The target is a Bacterial toxin 35 domain-containing protein from Bacillota.

Target sequence: MPSSKVHDAIGKLNSNQIKHIINGSKKSNHQWEKLVPDKNWGKIKEIIIDVMHNGADIPYKSVSSRVKMVNGQLVQVTYKKLPDGTIRISDAWVK

Starting nanobody, numbered sequentially along the chain: QVQLVESGGGSVQAGGSLRLSCAASGYNLNDYIIAWFRQAPGKGDERVAVIISKYGFINYADSVKGRFTISQDNAKNTVYLQMNSLKPEDTALYYCASIRIDADASSLWNWGQGTQVTVSS

The predicted pose of the binder on its target:
Amino acid sequence: MPSSKVHDAIGKLNSNQIKHIINGSKKSNHQWEKLVPDKNWGKIKEIIIDVMHNGADIPYKSVSSRVKMVNGQLVQVTYKKLPDGTIRISDAWVK
Amino acid sequence: QVQLVESGGGSVQAGGSLRLSCAASGYNLNDYIIAWFRQAPGKGDERVAVIISKYGFINYADSVKGRFTISQDNAKNTVYLQMNSLKPEDTALYYCASIRIDADASSLWNWGQGTQVTVSS
């Protein structure tokens, strides 16, 4: 996956999307503390970038997804390819 | 809904080999992510190997790369962990776990009961 497309997709995340990625929801803990004890976004973001660059394509429901094992944890990042070829990251969590 | 039964554990001298088996019943492993975990005394769980056979995905923790090999036999509905060049640090309760490939973030892994591996120096 081209580096510029991944960085652009990260740059388009708003604060609510970032909070959801970090914390998940009440029913759906994203478990980032298993890799990033303080849940620092800068470190989580670097993991997401790594998964998008180096992860394997694993289909997930109706969207695209990449999966990679990072320090013993399985990380999944879901995204959409738009018709113009740009990428929108939708979610990321530790499985 | 998934029943997983591990076998093949035991005691072995450092440098030795063991093969662990994870037999599944009641479901098709090809729809699942399968992982081997281990828990050493006083430590949290460590995921040592992962397989998603449907998509040809296999991955290992750095601590076991080059020594452990995960494989899946769909005809026997069984996942294996071949452990070579064993070290005392590999001593742990080993267990397999499964989760559906399409599981969302709220889904939980299904766990086996585990099989003990003890490596003497």

All structures and binding effects here are computed from modelled interfaces, and none is measured.

Is a variant with isoleucine 33 to leucine, tyrosine 55 to arginine, asparagine 59 to glycine and alanine 103 to glycine a poorer binder than the starting design, our first baseline?

Prediction: Yes, a poorer binder. Arg55 still meets the target's Ile58 and Pro59, but Gly59 all but leaves target Met69. Leu33 loses contact with target Lys95, and Gly103 loses a backbone hydrogen bond to it. These losses seem to outweigh a new salt bridge from binder Asp104 to target Lys61.

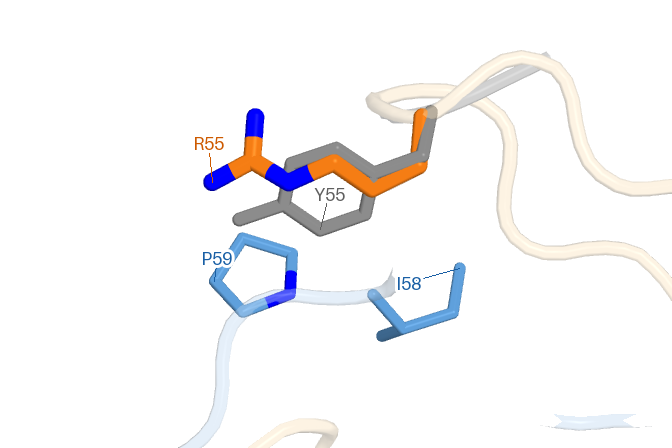
Tyrosine 55 to arginine beside target Ile58 and Pro59, with the old side chain gray, the new one orange and the target blue. Only one of the repeated predictions is pictured each time, with dashes for its possible hydrogen bonds; only those that persist from model to model count as bonds in the text.

What are valine 50 to tryptophan and tyrosine 55 to methionine likely to do to binding?

Prediction: Likely diminish it. Trp50 contacts the same target residues as valine, Met69 and Leu74, while the binder's Phe57 and Asn59 lose their hold on that patch, perhaps through crowding. Met55 keeps target Pro59 but gives up Ile58.

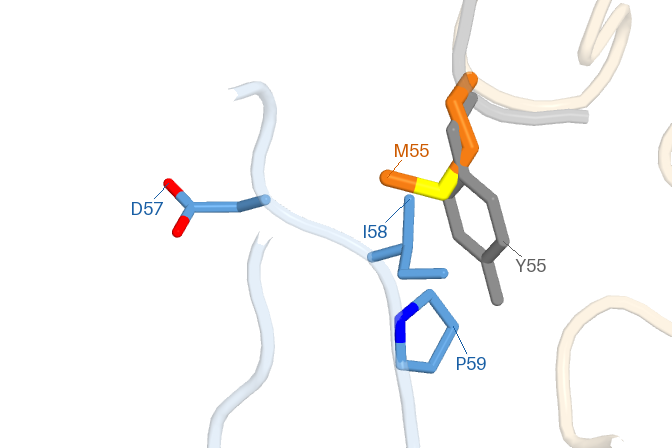
Tyrosine 55 to methionine beside target Asp57, Ile58 and Pro59.

Real talk, are phenylalanine 57 to leucine, isoleucine 101 to phenylalanine, aspartate 102 to threonine and alanine 105 to threonine bad news for binding?

Prediction: Yes, binding suffers badly. In the baseline, Phe57 covers target Ala56, Val67 and Leu74, and Ala105 rests against target Trp93. The variant cannot be placed reliably, so contacts cannot identify the cause.

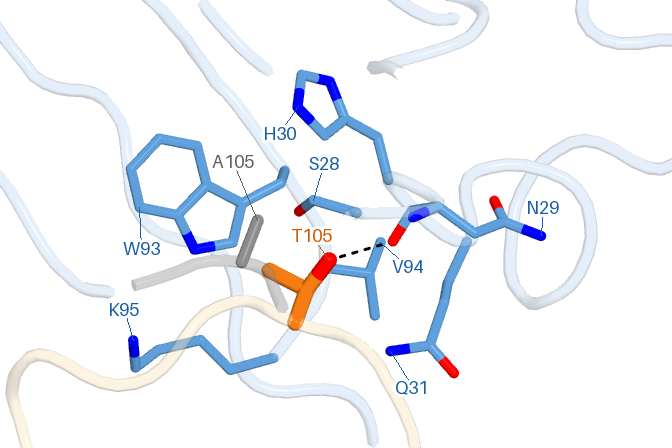
Alanine 105 to threonine near target Ser28, His30 and Trp93.

Tell me whether a variant with isoleucine 33 to valine and valine 50 to alanine gains or loses affinity.

Prediction: It loses a great deal. Both side chains shrink, leaving Val33 only grazing target Leu74 and Lys95, and Ala50 only grazing target Met69 and Leu74. This greasy patch probably needs enough nonpolar bulk to cover it.

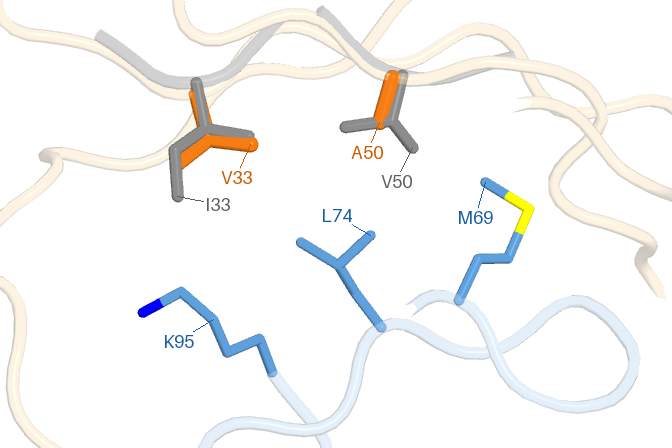
Isoleucine 33 to valine and valine 50 to alanine near target Met69, Leu74 and Lys95.

Assume tyrosine 55 to aspartate and aspartate 102 to arginine were introduced. Is binding expected to drop?

Prediction: Yes, steeply. No dependable complex emerges. Plausibly, aspartate is a poor cover for target Ile58 and Pro59, and arginine brings an unwelcome positive charge near target Lys61.

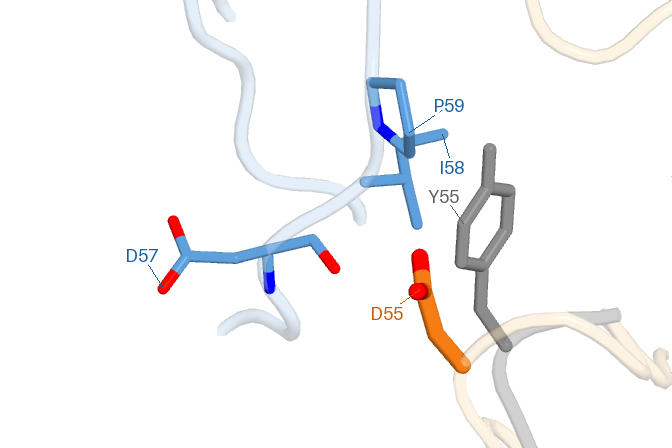
Tyrosine 55 to aspartate beside target Asp57, Ile58 and Pro59.

If the binder carried alanine 103 to valine and serine 106 to alanine, would binding get stronger?

Prediction: No, it would weaken. Val103 preserves the backbone hydrogen bond to target Lys95. Ala106 largely leaves target Ser28, but binder Asp104 gains a hydrogen bond there, so the contacts do not clearly explain the decline.

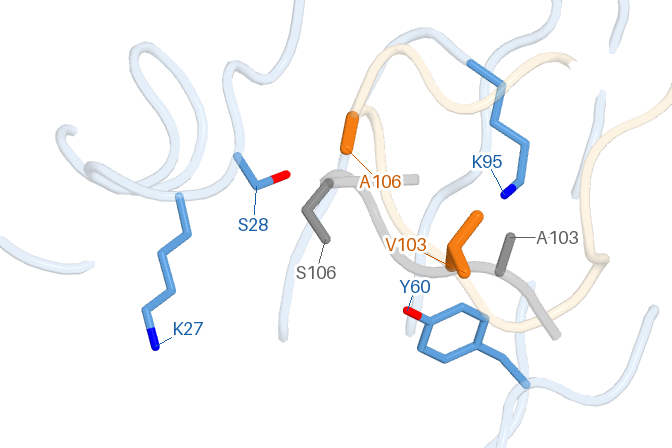
Alanine 103 to valine and serine 106 to alanine near target Ser28, Tyr60 and Lys95.

Is a variant with isoleucine 33 to histidine and alanine 105 to histidine a poorer binder than the baseline?

Prediction: Yes, far poorer. Polar rings replace the aliphatic groups that meet target Leu74, Lys95 and Trp93. They may fit badly, but the modelled complex is too uncertain to show how.

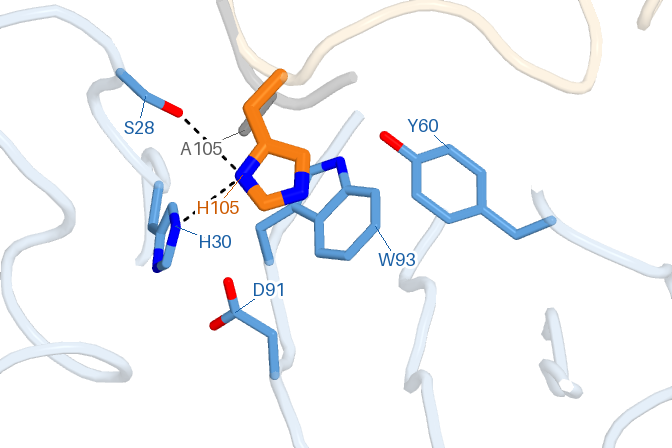
Alanine 105 to histidine near target His30, Asp91 and Trp93.

What are tyrosine 55 to tryptophan and tryptophan 109 to glutamine likely to do to binding?

Prediction: Likely diminish it greatly. One mutation enlarges the ring beside target Ile58 and Pro59, and the other removes the ring lying against target Lys95. Without a trustworthy placement, either could be responsible.

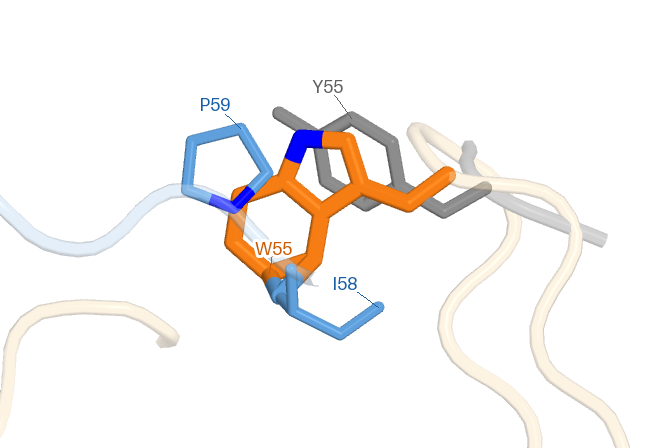
Tyrosine 55 to tryptophan beside target Ile58 and Pro59.

Real talk, are phenylalanine 57 to valine and aspartate 102 to glutamate bad news for binding?

Prediction: No, it's neutral news, and the baseline stays. Val57 keeps target Ala56 but gives up Val67 and Leu74. Glu102 reaches target Lys61, and binder Asn59 gains a hydrogen bond to the backbone of target Met69, which may compensate.

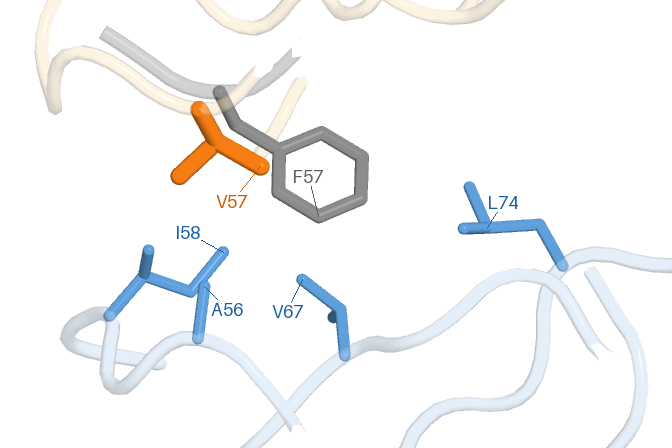
Phenylalanine 57 to valine near target Ala56, Val67 and Leu74.

Tell me whether a variant with asparagine 59 to leucine and arginine 100 to proline gains or loses affinity.

Prediction: It gains affinity and becomes the baseline. Leucine offers target Met69 a nonpolar partner in place of an amide. Pro100, like the arginine, makes no lasting target contact but may stiffen the binder's CDR3 loop. Framework Arg47 also gains hydrogen bonds with target Gly72 and Gln73, while a few contacts elsewhere lapse. This step cannot separate the two mutations' effects.

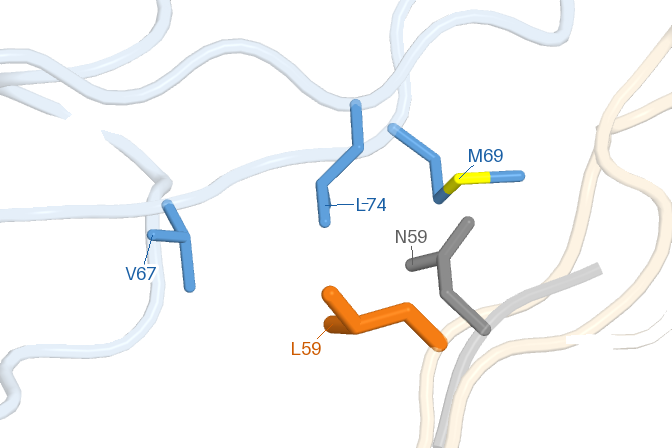
Asparagine 59 to leucine near target Val67, Met69 and Leu74.

Assume tyrosine 55 to isoleucine and isoleucine 101 to leucine were introduced. Is binding expected to drop?

Prediction: Yes, it drops. Ile55 holds target Ile58 but loses Pro59, a ring that tyrosine's flat face may suit better. Leu101 stays peripheral, and binder Ala103 loses its backbone hydrogen bond to target Lys95.

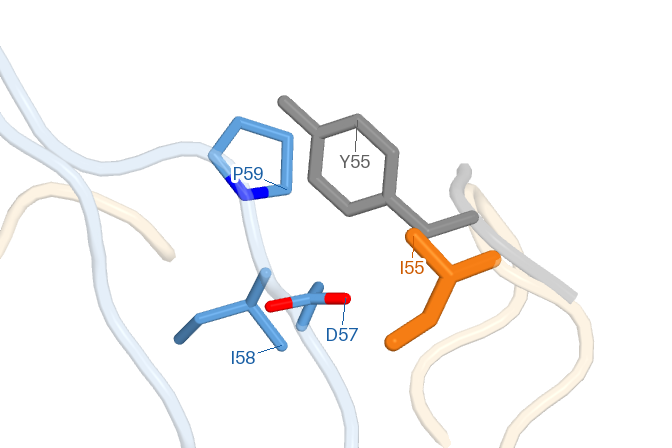
Tyrosine 55 to isoleucine beside target Asp57, Ile58 and Pro59.

If the binder carried leucine 59 to tyrosine and serine 106 to glycine, would binding get stronger?

Prediction: Yes, it would, and both mutations enter the baseline. Tyr59 keeps the contact with target Met69. Gly106 trades serine's contacts with target Ser28 for a backbone-to-backbone hydrogen bond with Asn29, perhaps because glycine allows a closer approach. Binder Asp102 gains a hydrogen bond to the backbone of target Lys61, though Arg47 loses its bonds to target Gly72 and Gln73.

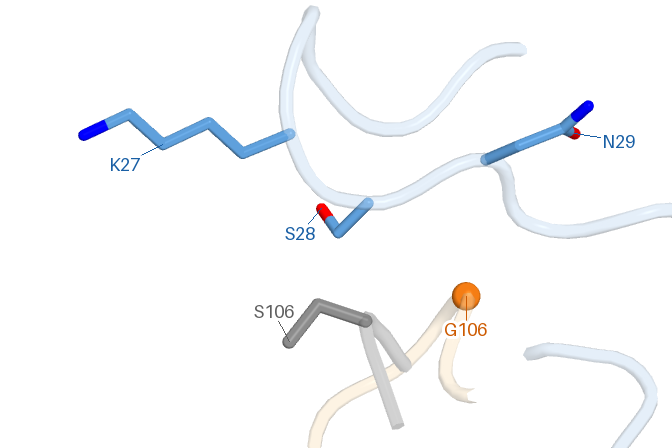
Serine 106 to glycine beside target Lys27, Ser28 and Asn29.

Is a variant with phenylalanine 57 to leucine and tyrosine 59 to isoleucine a poorer binder than the baseline?

Prediction: No, an equivalent binder, and it is not carried forward. Leu57 still meets target Ala56, and Ile59 still meets target Met69, suggesting that neither position needs an aromatic ring.

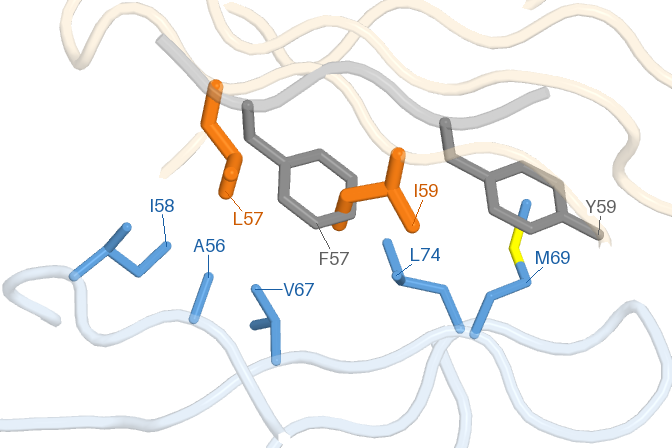
Phenylalanine 57 to leucine and tyrosine 59 to isoleucine near target Ala56, Val67 and Met69.

What are isoleucine 52 to leucine, tyrosine 55 to threonine, alanine 103 to phenylalanine and glycine 106 to glutamate likely to do to binding?

Prediction: Likely diminish it greatly. Leu52 keeps target Ile58, but Thr55 loses both Ile58 and Pro59. Phe103 reaches the target's Val67 and Leu74 patch, and Glu106 forms a salt bridge with target Lys27. However, their backbone hydrogen bonds to target Tyr60 and Asn29 disappear, so the new contacts may come at the cost of the loop's fit.

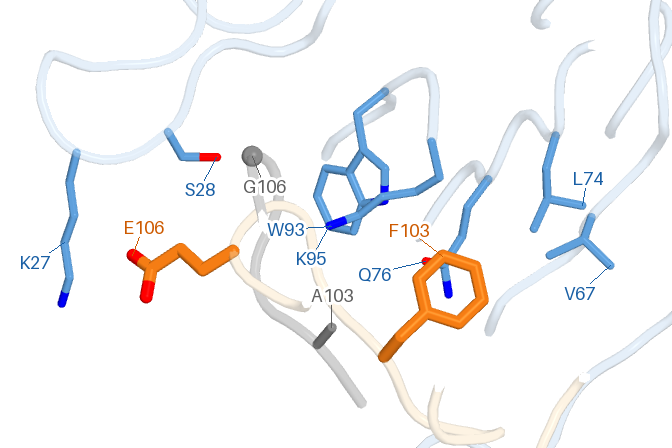
Alanine 103 to phenylalanine and glycine 106 to glutamate near target Lys27, Val67, Leu74 and Lys95.

Real talk, are isoleucine 101 to valine and tryptophan 109 to phenylalanine bad news for binding?

Prediction: Yes, binding suffers. Position 101 only brushes the target with either side chain. The likelier cause is Phe109, whose smaller ring hardly reaches target Lys95, where tryptophan makes firm contact.

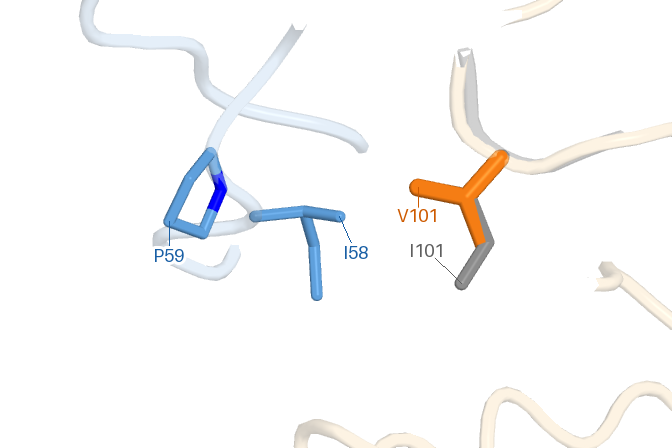
Isoleucine 101 to valine near target Ile58 and Pro59.

Tell me whether a variant with isoleucine 52 to leucine, tyrosine 55 to lysine, tyrosine 59 to tryptophan and aspartate 104 to leucine gains or loses affinity.

Prediction: It loses a great deal. Leu52, Lys55 and Trp59 all retain their target partners. The clearest loss is the salt bridge from Asp104 to target Lys61, which leucine cannot form, though this step does not isolate it.

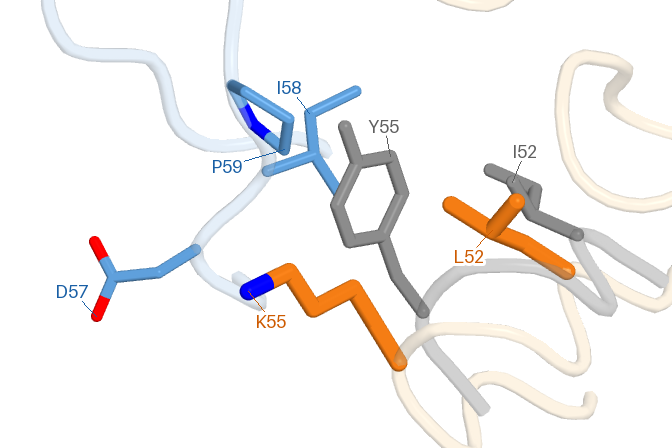
Tyrosine 55 to lysine and isoleucine 52 to leucine beside target Asp57, Ile58 and Pro59.

Assume phenylalanine 57 to valine, isoleucine 58 to threonine, tyrosine 59 to leucine and alanine 105 to proline were introduced. Is binding expected to drop?

Prediction: No, it rises, and all four enter the baseline. Val57 keeps target Ala56, while Thr58 stays off the interface. Leu59 spreads across target Val67, Lys68 and Met69, possibly using room freed at binder position 57. Pro105 adds target His30 to the existing Trp93 contact, and proline's ring often sits well against aromatic residues. Binder Ile33 and Ile52 lose their contacts.

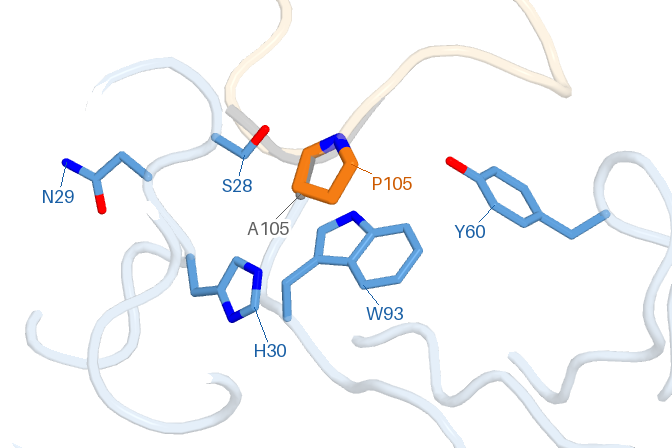
Alanine 105 to proline near target His30, Tyr60 and Trp93.

If the binder carried leucine 59 to valine and proline 105 to arginine, would binding get stronger?

Prediction: No, it would weaken. The shorter Val59 keeps only target Met69. Arg105 gains a salt bridge with target Asp91 and a hydrogen bond to Tyr60, but sits near the like charge of target Lys61. Repulsion and lost nonpolar contact may both contribute.

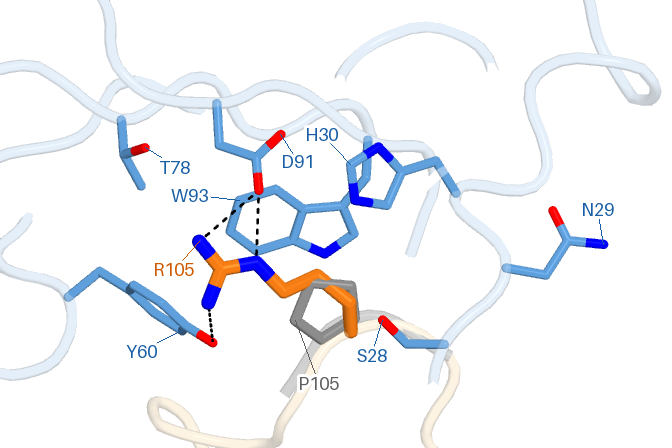
Proline 105 to arginine near target His30, Tyr60, Asp91 and Trp93.

The best design is therefore the baseline with Val57, Thr58, Leu59, Pro100, Pro105 and Gly106. It has a confidently modelled interface and is predicted to bind far better than the start.

Final sequence: QVQLVESGGGSVQAGGSLRLSCAASGYNLNDYIIAWFRQAPGKGDERVAVIISKYGVTLYADSVKGRFTISQDNAKNTVYLQMNSLKPEDTALYYCASIPIDADPGSLWNWGQGTQVTVSS

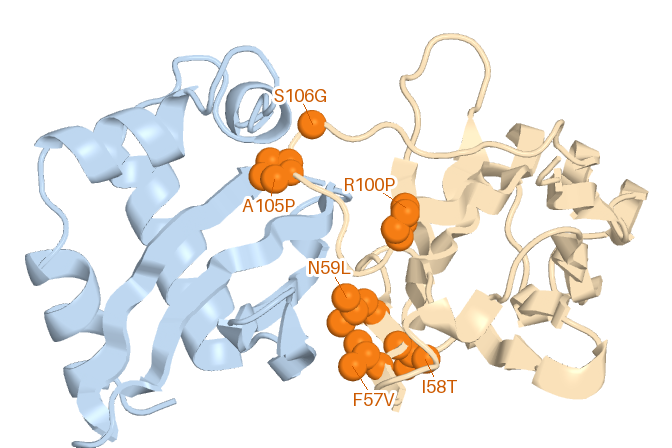
The final complex, with the target pale blue, the binder pale orange and side chains that differ from the start as orange spheres.

The predictions favor nonpolar cover for the target's strands: Val50 and Leu59 at target Met69, Tyr55 over target Ile58 and Pro59, and a side chain as small as valine at 57 against target Ala56. Binder Arg47 and Trp109 hold target Leu74 and Lys95. In CDR3, they favor acidic residues at 102 and 104 beside target Lys61, a small Ala103 bonding through its backbone to target Tyr60, proline at 105 against target His30 and Trp93, and glycine at 106 beside target Asn29.

They disfavor shrinking binder positions 33 and 50 together, placing positive charge near target Lys61, and putting bulky residues at 103, 105 or 106. Every variant replacing Tyr55 or Trp109 is also predicted to bind worse. Because mutations always come in groups here, these preferences for single positions remain inferences.